User: My target is a DUF2241 domain-containing protein: MMRTQFLQDLIKQLSPTLDSTTYVYCTVPKAKYGELEHLKPIVSIAELEGLTLVIPLDEARAEGLDYYRVFRRITLEGHSSLEALGLTSVVTSLLAERGITTNVIAGFYHDHMFVPSDRIDEAMAALKELASNPGG

My starting minibinder is: RSTGEVVAEALRDMLDYLIEEASQGNEEAKELAMDVLDFLLEKQGQYMSEEEKQAFIDAVEAQ

The two are predicted to dock like this:
């Protein structure tokens, strides 16, 4: 098998999985990492200005929290590793070319991309095109 | 730009990074650089000049 097939297989393994949950980014002044577990955060980042949380939209609404934008999460199926780090850049470059700015969070097992909810269909279409024809 | 052009640009950037890592003794980066180079040459050749292709070939082989 040609070496080219290896890279093509890796690109196909980055095929997106769309999370059914809608998420929002929030900040809570003076909150510390580990607090607000009832909001079901999937991301919690301690910052000097407060605690940044990525939580389900329903939880933010129930709590009356302000949020800036609404996102959908795309999880890339490949492992987050040195070999995969460059392939996530291919995905983000493609979306950026389409005017879709994403937030990427690298997990231990996968990279997760948060895409504006109103651009999710367009983003998924672009990633499907990439997976089916990675050479162009 | 087409999907292919965007992909080729991103892979060239990745190849530059991998070549630098390989030059510092990272054998995994050397192997991946060869994989990326092969893909660029075989599937993305229309997005590079012959001079660019040869430059990348030379850089990878020097590792």
């Amino acid at each position: 098998m040609m070496r080219t097939q290896f890279l093509q297989d890796l690109i196909k393994q980055l095929s997106p999985t769309l999370d059914s949950t809608t998420y929002v980014y929030c900040t809570v002044p003076k909150a510390k990492y580990g607090e607000l577990e009832h909001l079901k955060p999937i991301v919690s980042i301690a910052e000097l200005e407060g605690l940044t949380l990525v939580i389900p939209l329903d939880e933010a609404r129930a709590e009356g929290l302000d949020y800036y934008r609404v996102f959908r999460r795309i999880t890339l199926e490949g492992h987050s590793s040195l070999e995969a780090l460059g392939l996530t850049s291919v995905v983000t470059s493609l979306l950026a070319e389409r005017g879709i700015t994403t937030n990427v969070i690298a997990g231990f097992y996968h990279d997760h991309m948060f895409v504006p909810s109103d651009r999710i269909d367009e983003a998924m279409a672009a990633l499907k095109e990439l997976a089916s024809n990675p050479g162009g | 730009r087409s999907t292919g052009e965007v992909v080729a640009e991103a892979l060239r950037d990745m190849l530059d990074y991998l070549i630098e890592e390989a030059s510092q003794g990272n054998e995994e980066a050397k192997e991946l650089a060869m994989d990326v180079l092969d893909f660029l040459l075989e599937k993305q050749g229309q997005y590079m000049s012959e001079e660019e292709k040869q430059a990348f070939i030379d850089a990878v082989e020097a590792q």

How does it sit on the target?

Model: Binder helix 1 lays Val6, Val7, Ala10, Leu11 and Met14 along the target helix carrying Gly86, Val90 and Leu94. On binder helix 2, Glu31, Asp35 and Asp38 form salt bridges with target Arg3, while binder Phe39 nestles against target Thr4, Leu7, Gln8, Pro134 and Gly135. All structures and outcomes here come from computed predictions and their comparison, not from measurement.

User: My colleague thinks p.Arg1His binds more poorly than the starting design. Is that true?

Model: Yes, predicted binding is poorer. Binder Arg1 forms a salt bridge and a backbone hydrogen bond with target Glu97. Shorter, mostly neutral histidine probably cannot keep the charge pairing, though the variant has no reliable placement.

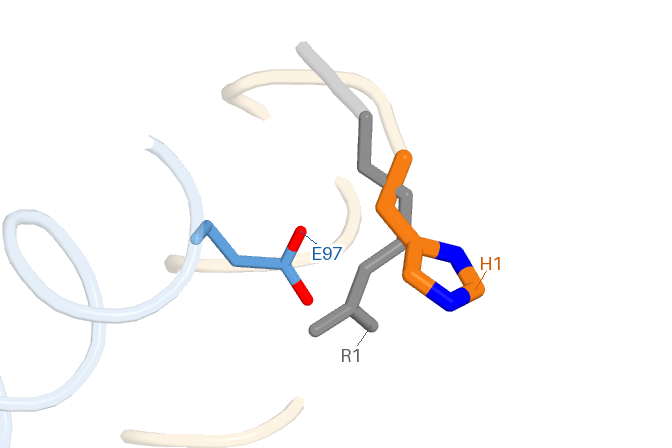
The p.Arg1His site beside target Glu97, with the old side chain gray, the new one orange and target residues blue. Throughout, dashed lines are the polar contacts of just the one model drawn; only those that persist from model to model count as bonds in the text.

User: Determine whether binding rises after p.Asp35Trp.

Model: No, it is predicted to fall. Binder Asp35 pairs with target Arg3 and rests against target Phe6. Tryptophan may be too bulky here, but its contacts are uncertain.

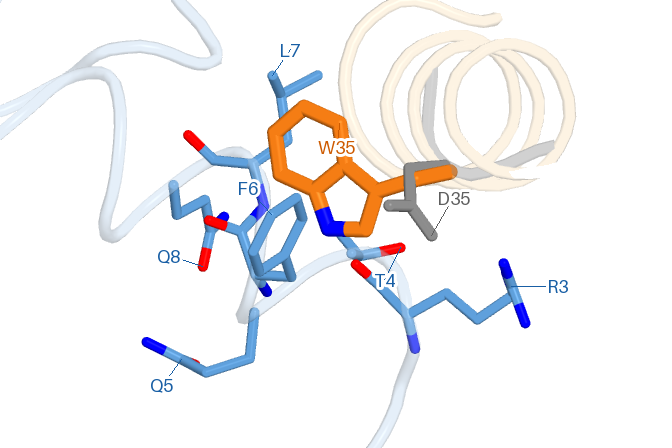
The p.Asp35Trp variant overlaid on the earlier pose, near target Arg3, Phe6 and Leu7.

User: Can you tell me whether p.Val36Phe damages the interface?

Model: Yes, modelled binding suffers. Binder Val36 only grazes target Leu7. No dependable complex emerges with phenylalanine, so crowding by the ring is only a guess.

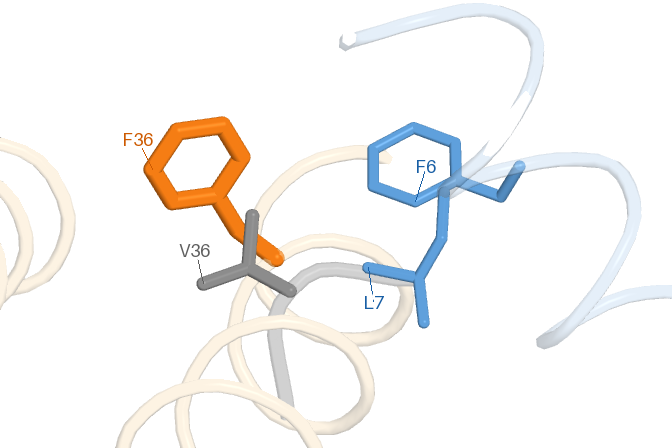
The p.Val36Phe site with target Phe6 and Leu7.

User: Were the binder to carry p.Gln44His, how would it fare?

Model: Likely worse than the best design so far, by prediction. Binder Gln44 hydrogen-bonds to the backbone of target Gly135. A stiffer histidine might miss that bond, although its position is unresolved.

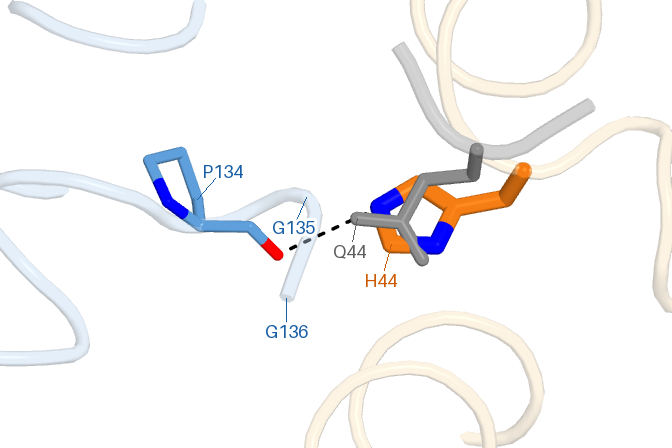
The p.Gln44His site with target Pro134, Gly135 and Gly136.

User: Will the target be bound less tightly after p.Thr3Val?

Model: No, about equally tightly in the prediction. Binder Thr3 touches target Leu94 and hydrogen-bonds to target Arg98. Valine lacks the hydroxyl and instead meets target Glu129 and Leu130, apparently an even trade. Threonine stays.

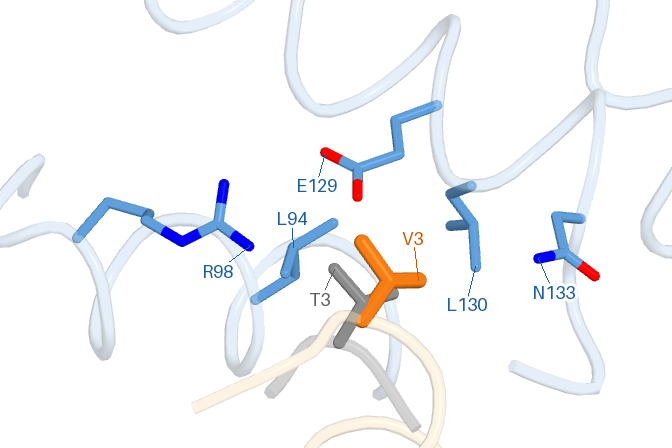
The p.Thr3Val site with target Leu94, Arg98, Glu129 and Leu130.

User: I'm deciding whether to order p.Val6Gln. Does it bind better or worse?

Model: Worse; predicted binding drops. Binder Val6 fits against target Ser93, Leu94 and Glu97. The variant cannot be placed with confidence, but a longer, polar side chain plausibly suits this spot less.

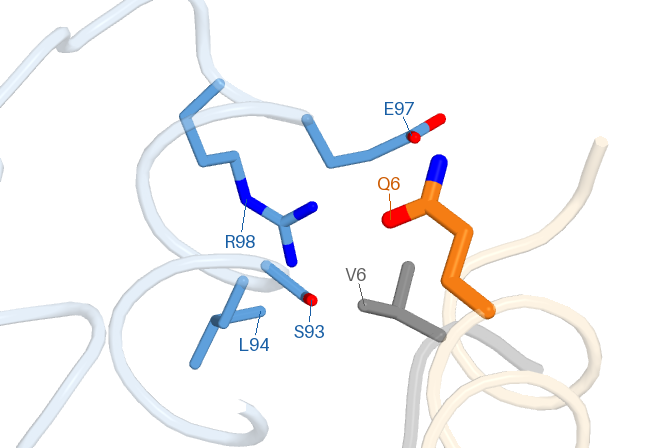
The p.Val6Gln variant overlaid on the earlier pose, near target Ser93, Leu94 and Glu97.

User: Is my colleague right that p.Leu11Glu weakens binding?

Model: Yes, the prediction agrees. Binder Leu11 makes a hydrophobic contact with target Val90. Burying a charge there is probably costly, though the variant's arrangement is uncertain.

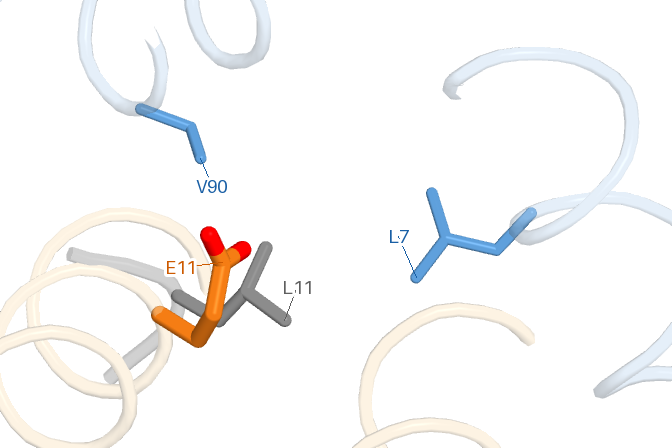
The p.Leu11Glu variant overlaid on the earlier pose, near target Leu7 and Val90.

User: Does binding rise after p.Met34Gln?

Model: No, computed binding stays flat. Binder Met34 leans on target Arg3, which glutamine only brushes. Binder Gln44 gains a hydrogen bond to the backbone of target Pro134, while binder Arg1 loses its backbone bond to target Glu97. These shifts may cancel, and the substitution is not kept.

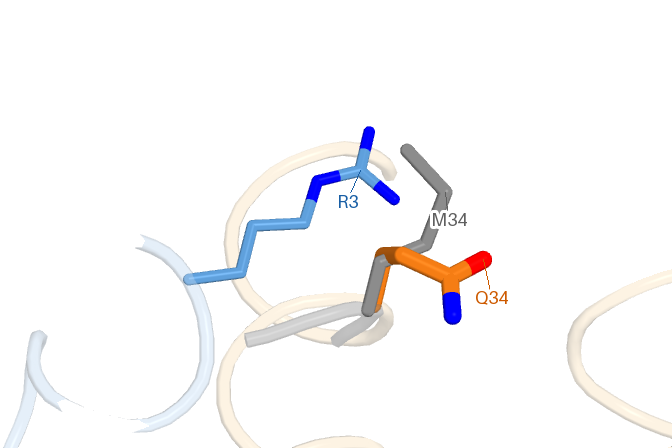
The p.Met34Gln site with target Arg3.

User: Would p.Met34Lys damage the interface?

Model: No, binding is expected to hold. Lysine lies against target Arg3 as methionine does, its flexibility perhaps keeping the two positive charges apart. The starting sequence remains the best design so far.

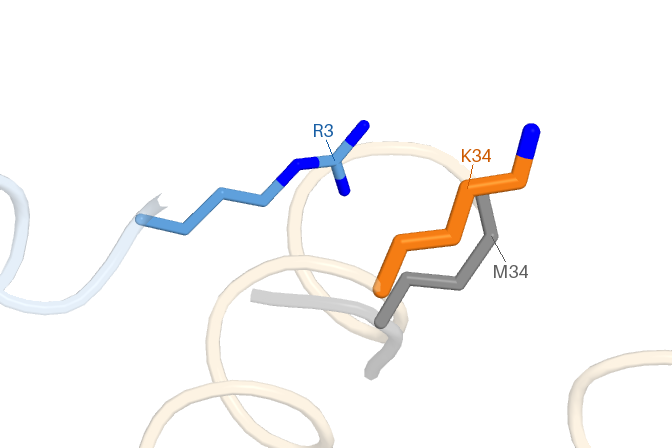
The p.Met34Lys site with target Arg3.

User: How would the binder fare with p.Asp35Ala?

Model: Better, by prediction, so this substitution carries forward. Alanine gives up the salt bridge to target Arg3 and only skims target Arg3, Phe6 and Leu7, so the contacts don't explain the gain. Since tryptophan fares worse here, a small, helix-favoring residue may simply fit best.

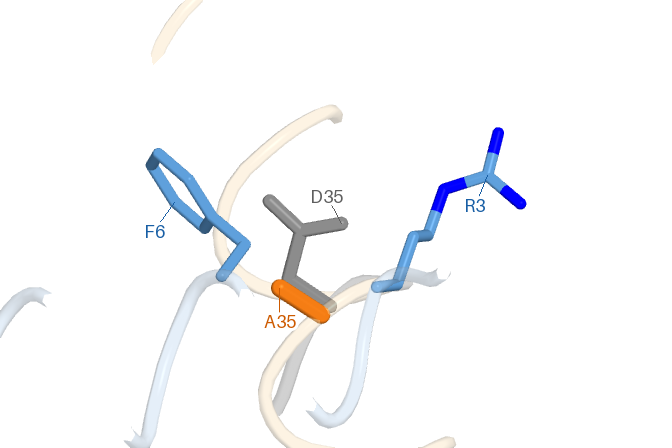
The p.Asp35Ala site with target Arg3 and Phe6.

User: Will the target be bound less tightly after adding p.Met14Trp?

Model: No, far more tightly in the prediction, making this the best design so far. Binder Met14 contacts only target Gly86. Tryptophan covers target Leu7, Glu83 and Gly86 and hydrogen-bonds to the backbone of target Leu82. Glycine has no side chain, which probably leaves room for the broad ring. Nearby, binder Tyr17 now meets target Leu82 and Leu85, and binder Glu28 hydrogen-bonds to target Ser80.

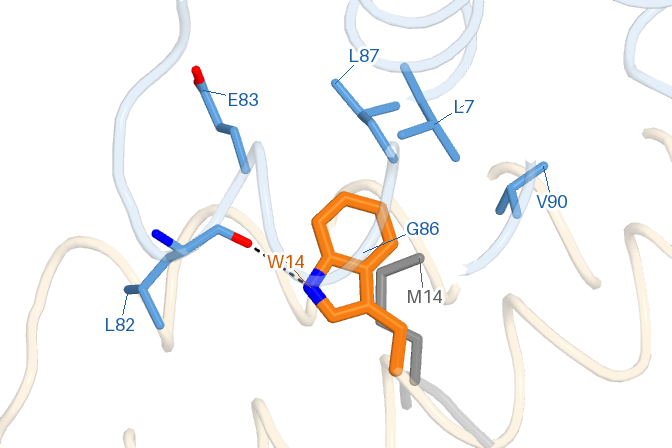
The p.Met14Trp site with target Leu7, Leu82, Glu83 and Gly86.

User: I'm considering ordering p.Phe39Leu. Is it better or worse than the best design so far?

Model: Far worse; predicted binding drops sharply. Leucine keeps target Thr4 and Leu7 but loses target Gln8, Pro134 and Gly135, suggesting that the ring is needed to bridge both ends of the target chain. Binder Leu18 gains target Leu82, but other contacts go, including binder Asp38's backbone hydrogen bond to target Thr4.

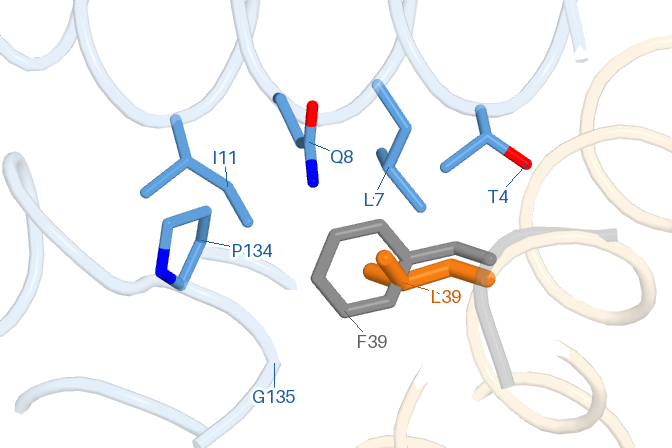
The p.Phe39Leu site with target Thr4, Leu7, Gln8, Pro134 and Gly135.

User: My colleague expects p.Met34Gly to bind more poorly. Do you agree?

Model: No, predicted binding is comparable. Glycine nearly gives up methionine's contact with target Arg3. With glutamine and lysine also tolerated, that contact seems to matter little. Methionine stays.

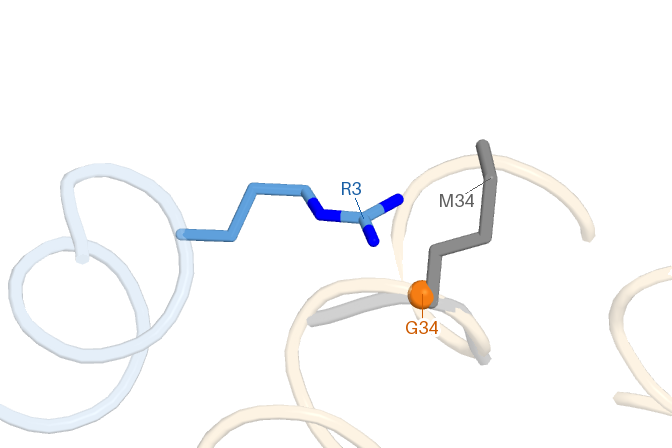
The p.Met34Gly site with target Arg3.

User: Determine whether binding rises after p.Glu28Trp.

Model: No, computed binding falls steeply. Binder Glu28 hydrogen-bonds to target Ser80 and touches target Leu82, despite the like charge of target Glu83 nearby. Tryptophan finds no lasting contact. Binder Trp14 gains target Leu87 but loses its hydrogen bond, and binder Tyr17 leaves target Leu82 and Leu85, so the glutamate may steady this whole patch.

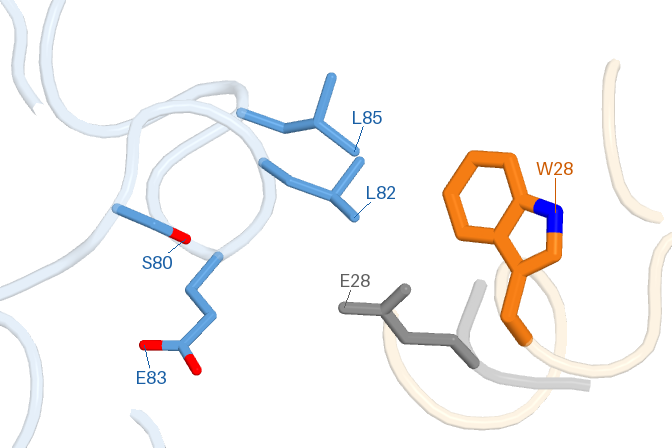
The p.Glu28Trp site with target Ser80, Leu82, Glu83 and Leu85.

User: Can you tell me whether p.Asn26Trp damages the interface?

Model: Yes, modelled binding suffers greatly. Binder Asn26 sits in a loop and hardly reaches target Leu82, and the variant has no trustworthy placement. That faint contact doesn't explain so large a loss.

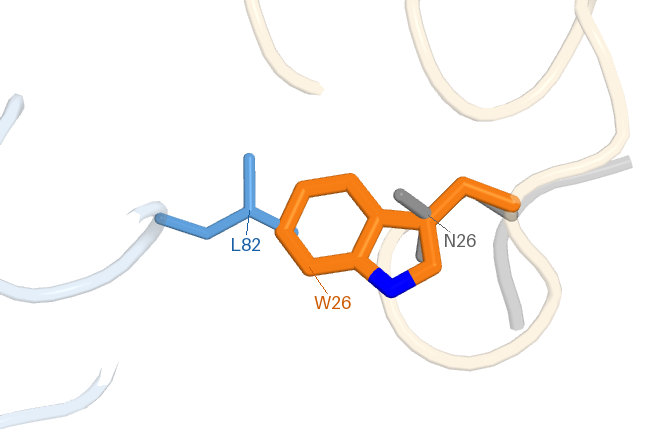
The p.Asn26Trp variant overlaid on the earlier pose, near target Leu82.

User: Were the binder to carry p.Leu32Val, how would it fare?

Model: Far worse, by prediction. Binder Leu32 reaches target Leu82 and Glu83, whereas shorter valine keeps only Leu82. Binder Trp14 shifts toward target Leu85 and Leu87, losing target Leu7, Glu83 and its bond to Leu82. Leucine may therefore help hold the ring in place.

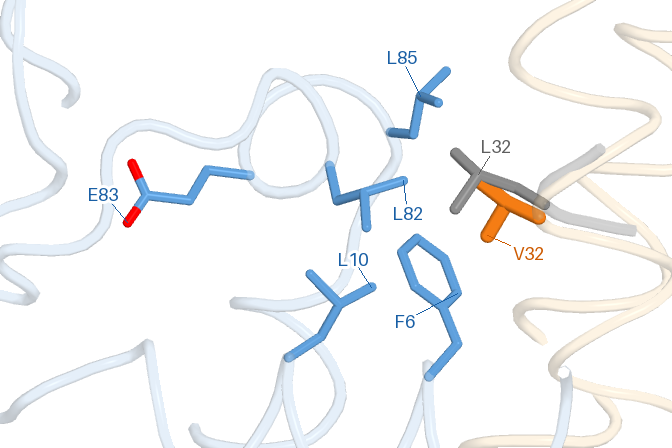
The p.Leu32Val site with target Phe6, Leu82, Glu83 and Leu85.

User: Will the target be bound less tightly after p.Tyr47Ser?

Model: Yes, less tightly in the prediction. Binder Tyr47 just brushes target Gly135, and serine makes no stable contact. Binder Glu50 gains a salt bridge to target Arg3, but binder Lys53 brings a like charge close to it. Binder Val36 loses target Leu7, and binder Asp38 and Phe39 lose contacts with target Thr4, suggesting an indirect effect on how helix 2 sits.

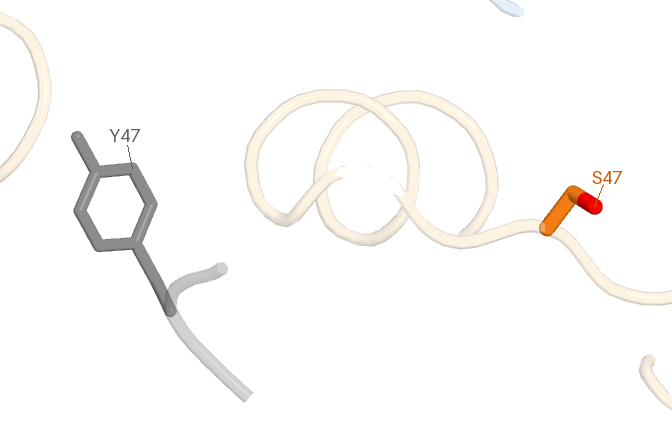
The p.Tyr47Ser site with the old binder overlaid on the new pose and no target residue close enough to draw.

User: Which design is best overall?

Model: The one carrying p.Met14Trp + p.Asp35Ala, predicted to bind far better than the start, with a confidently modelled interface: RSTGEVVAEALRDWLDYLIEEASQGNEEAKELAMAVLDFLLEKQGQYMSEEEKQAFIDAVEAQ

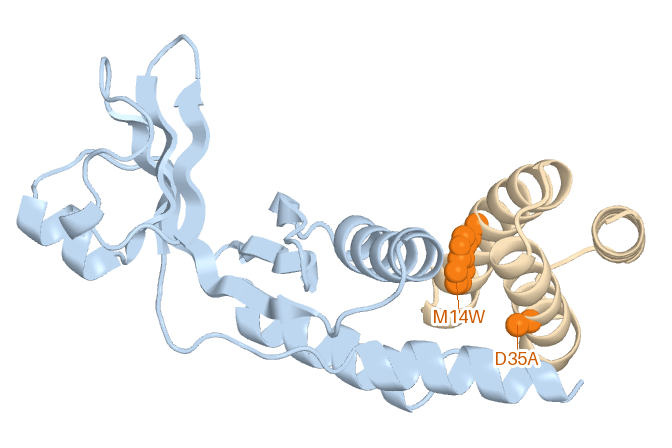
The whole final complex, with the target pale blue, the binder pale orange and binder Trp14 and Ala35 as orange spheres.

User: What does this target want from a binder?

Model: The predictions favor two aromatic anchors on the binder: Trp14 over target Gly86, bonded to the backbone of target Leu82, and Phe39 between target Leu7 and Pro134. Binder Glu28 and Leu32 appear to support the first, and Tyr47 perhaps the second. They also favor nonpolar side chains at binder positions 6 and 11, small alanine at 35, arginine at 1 facing target Glu97, and glutamine at 44. Binder position 34 is permissive, and 3 accepts valine.

On the binder, they argue against bulky rings at 26, 28, 35 and 36, histidine at 1 or 44, polar replacements at 6 or 11, and smaller side chains at 32, 39 or 47.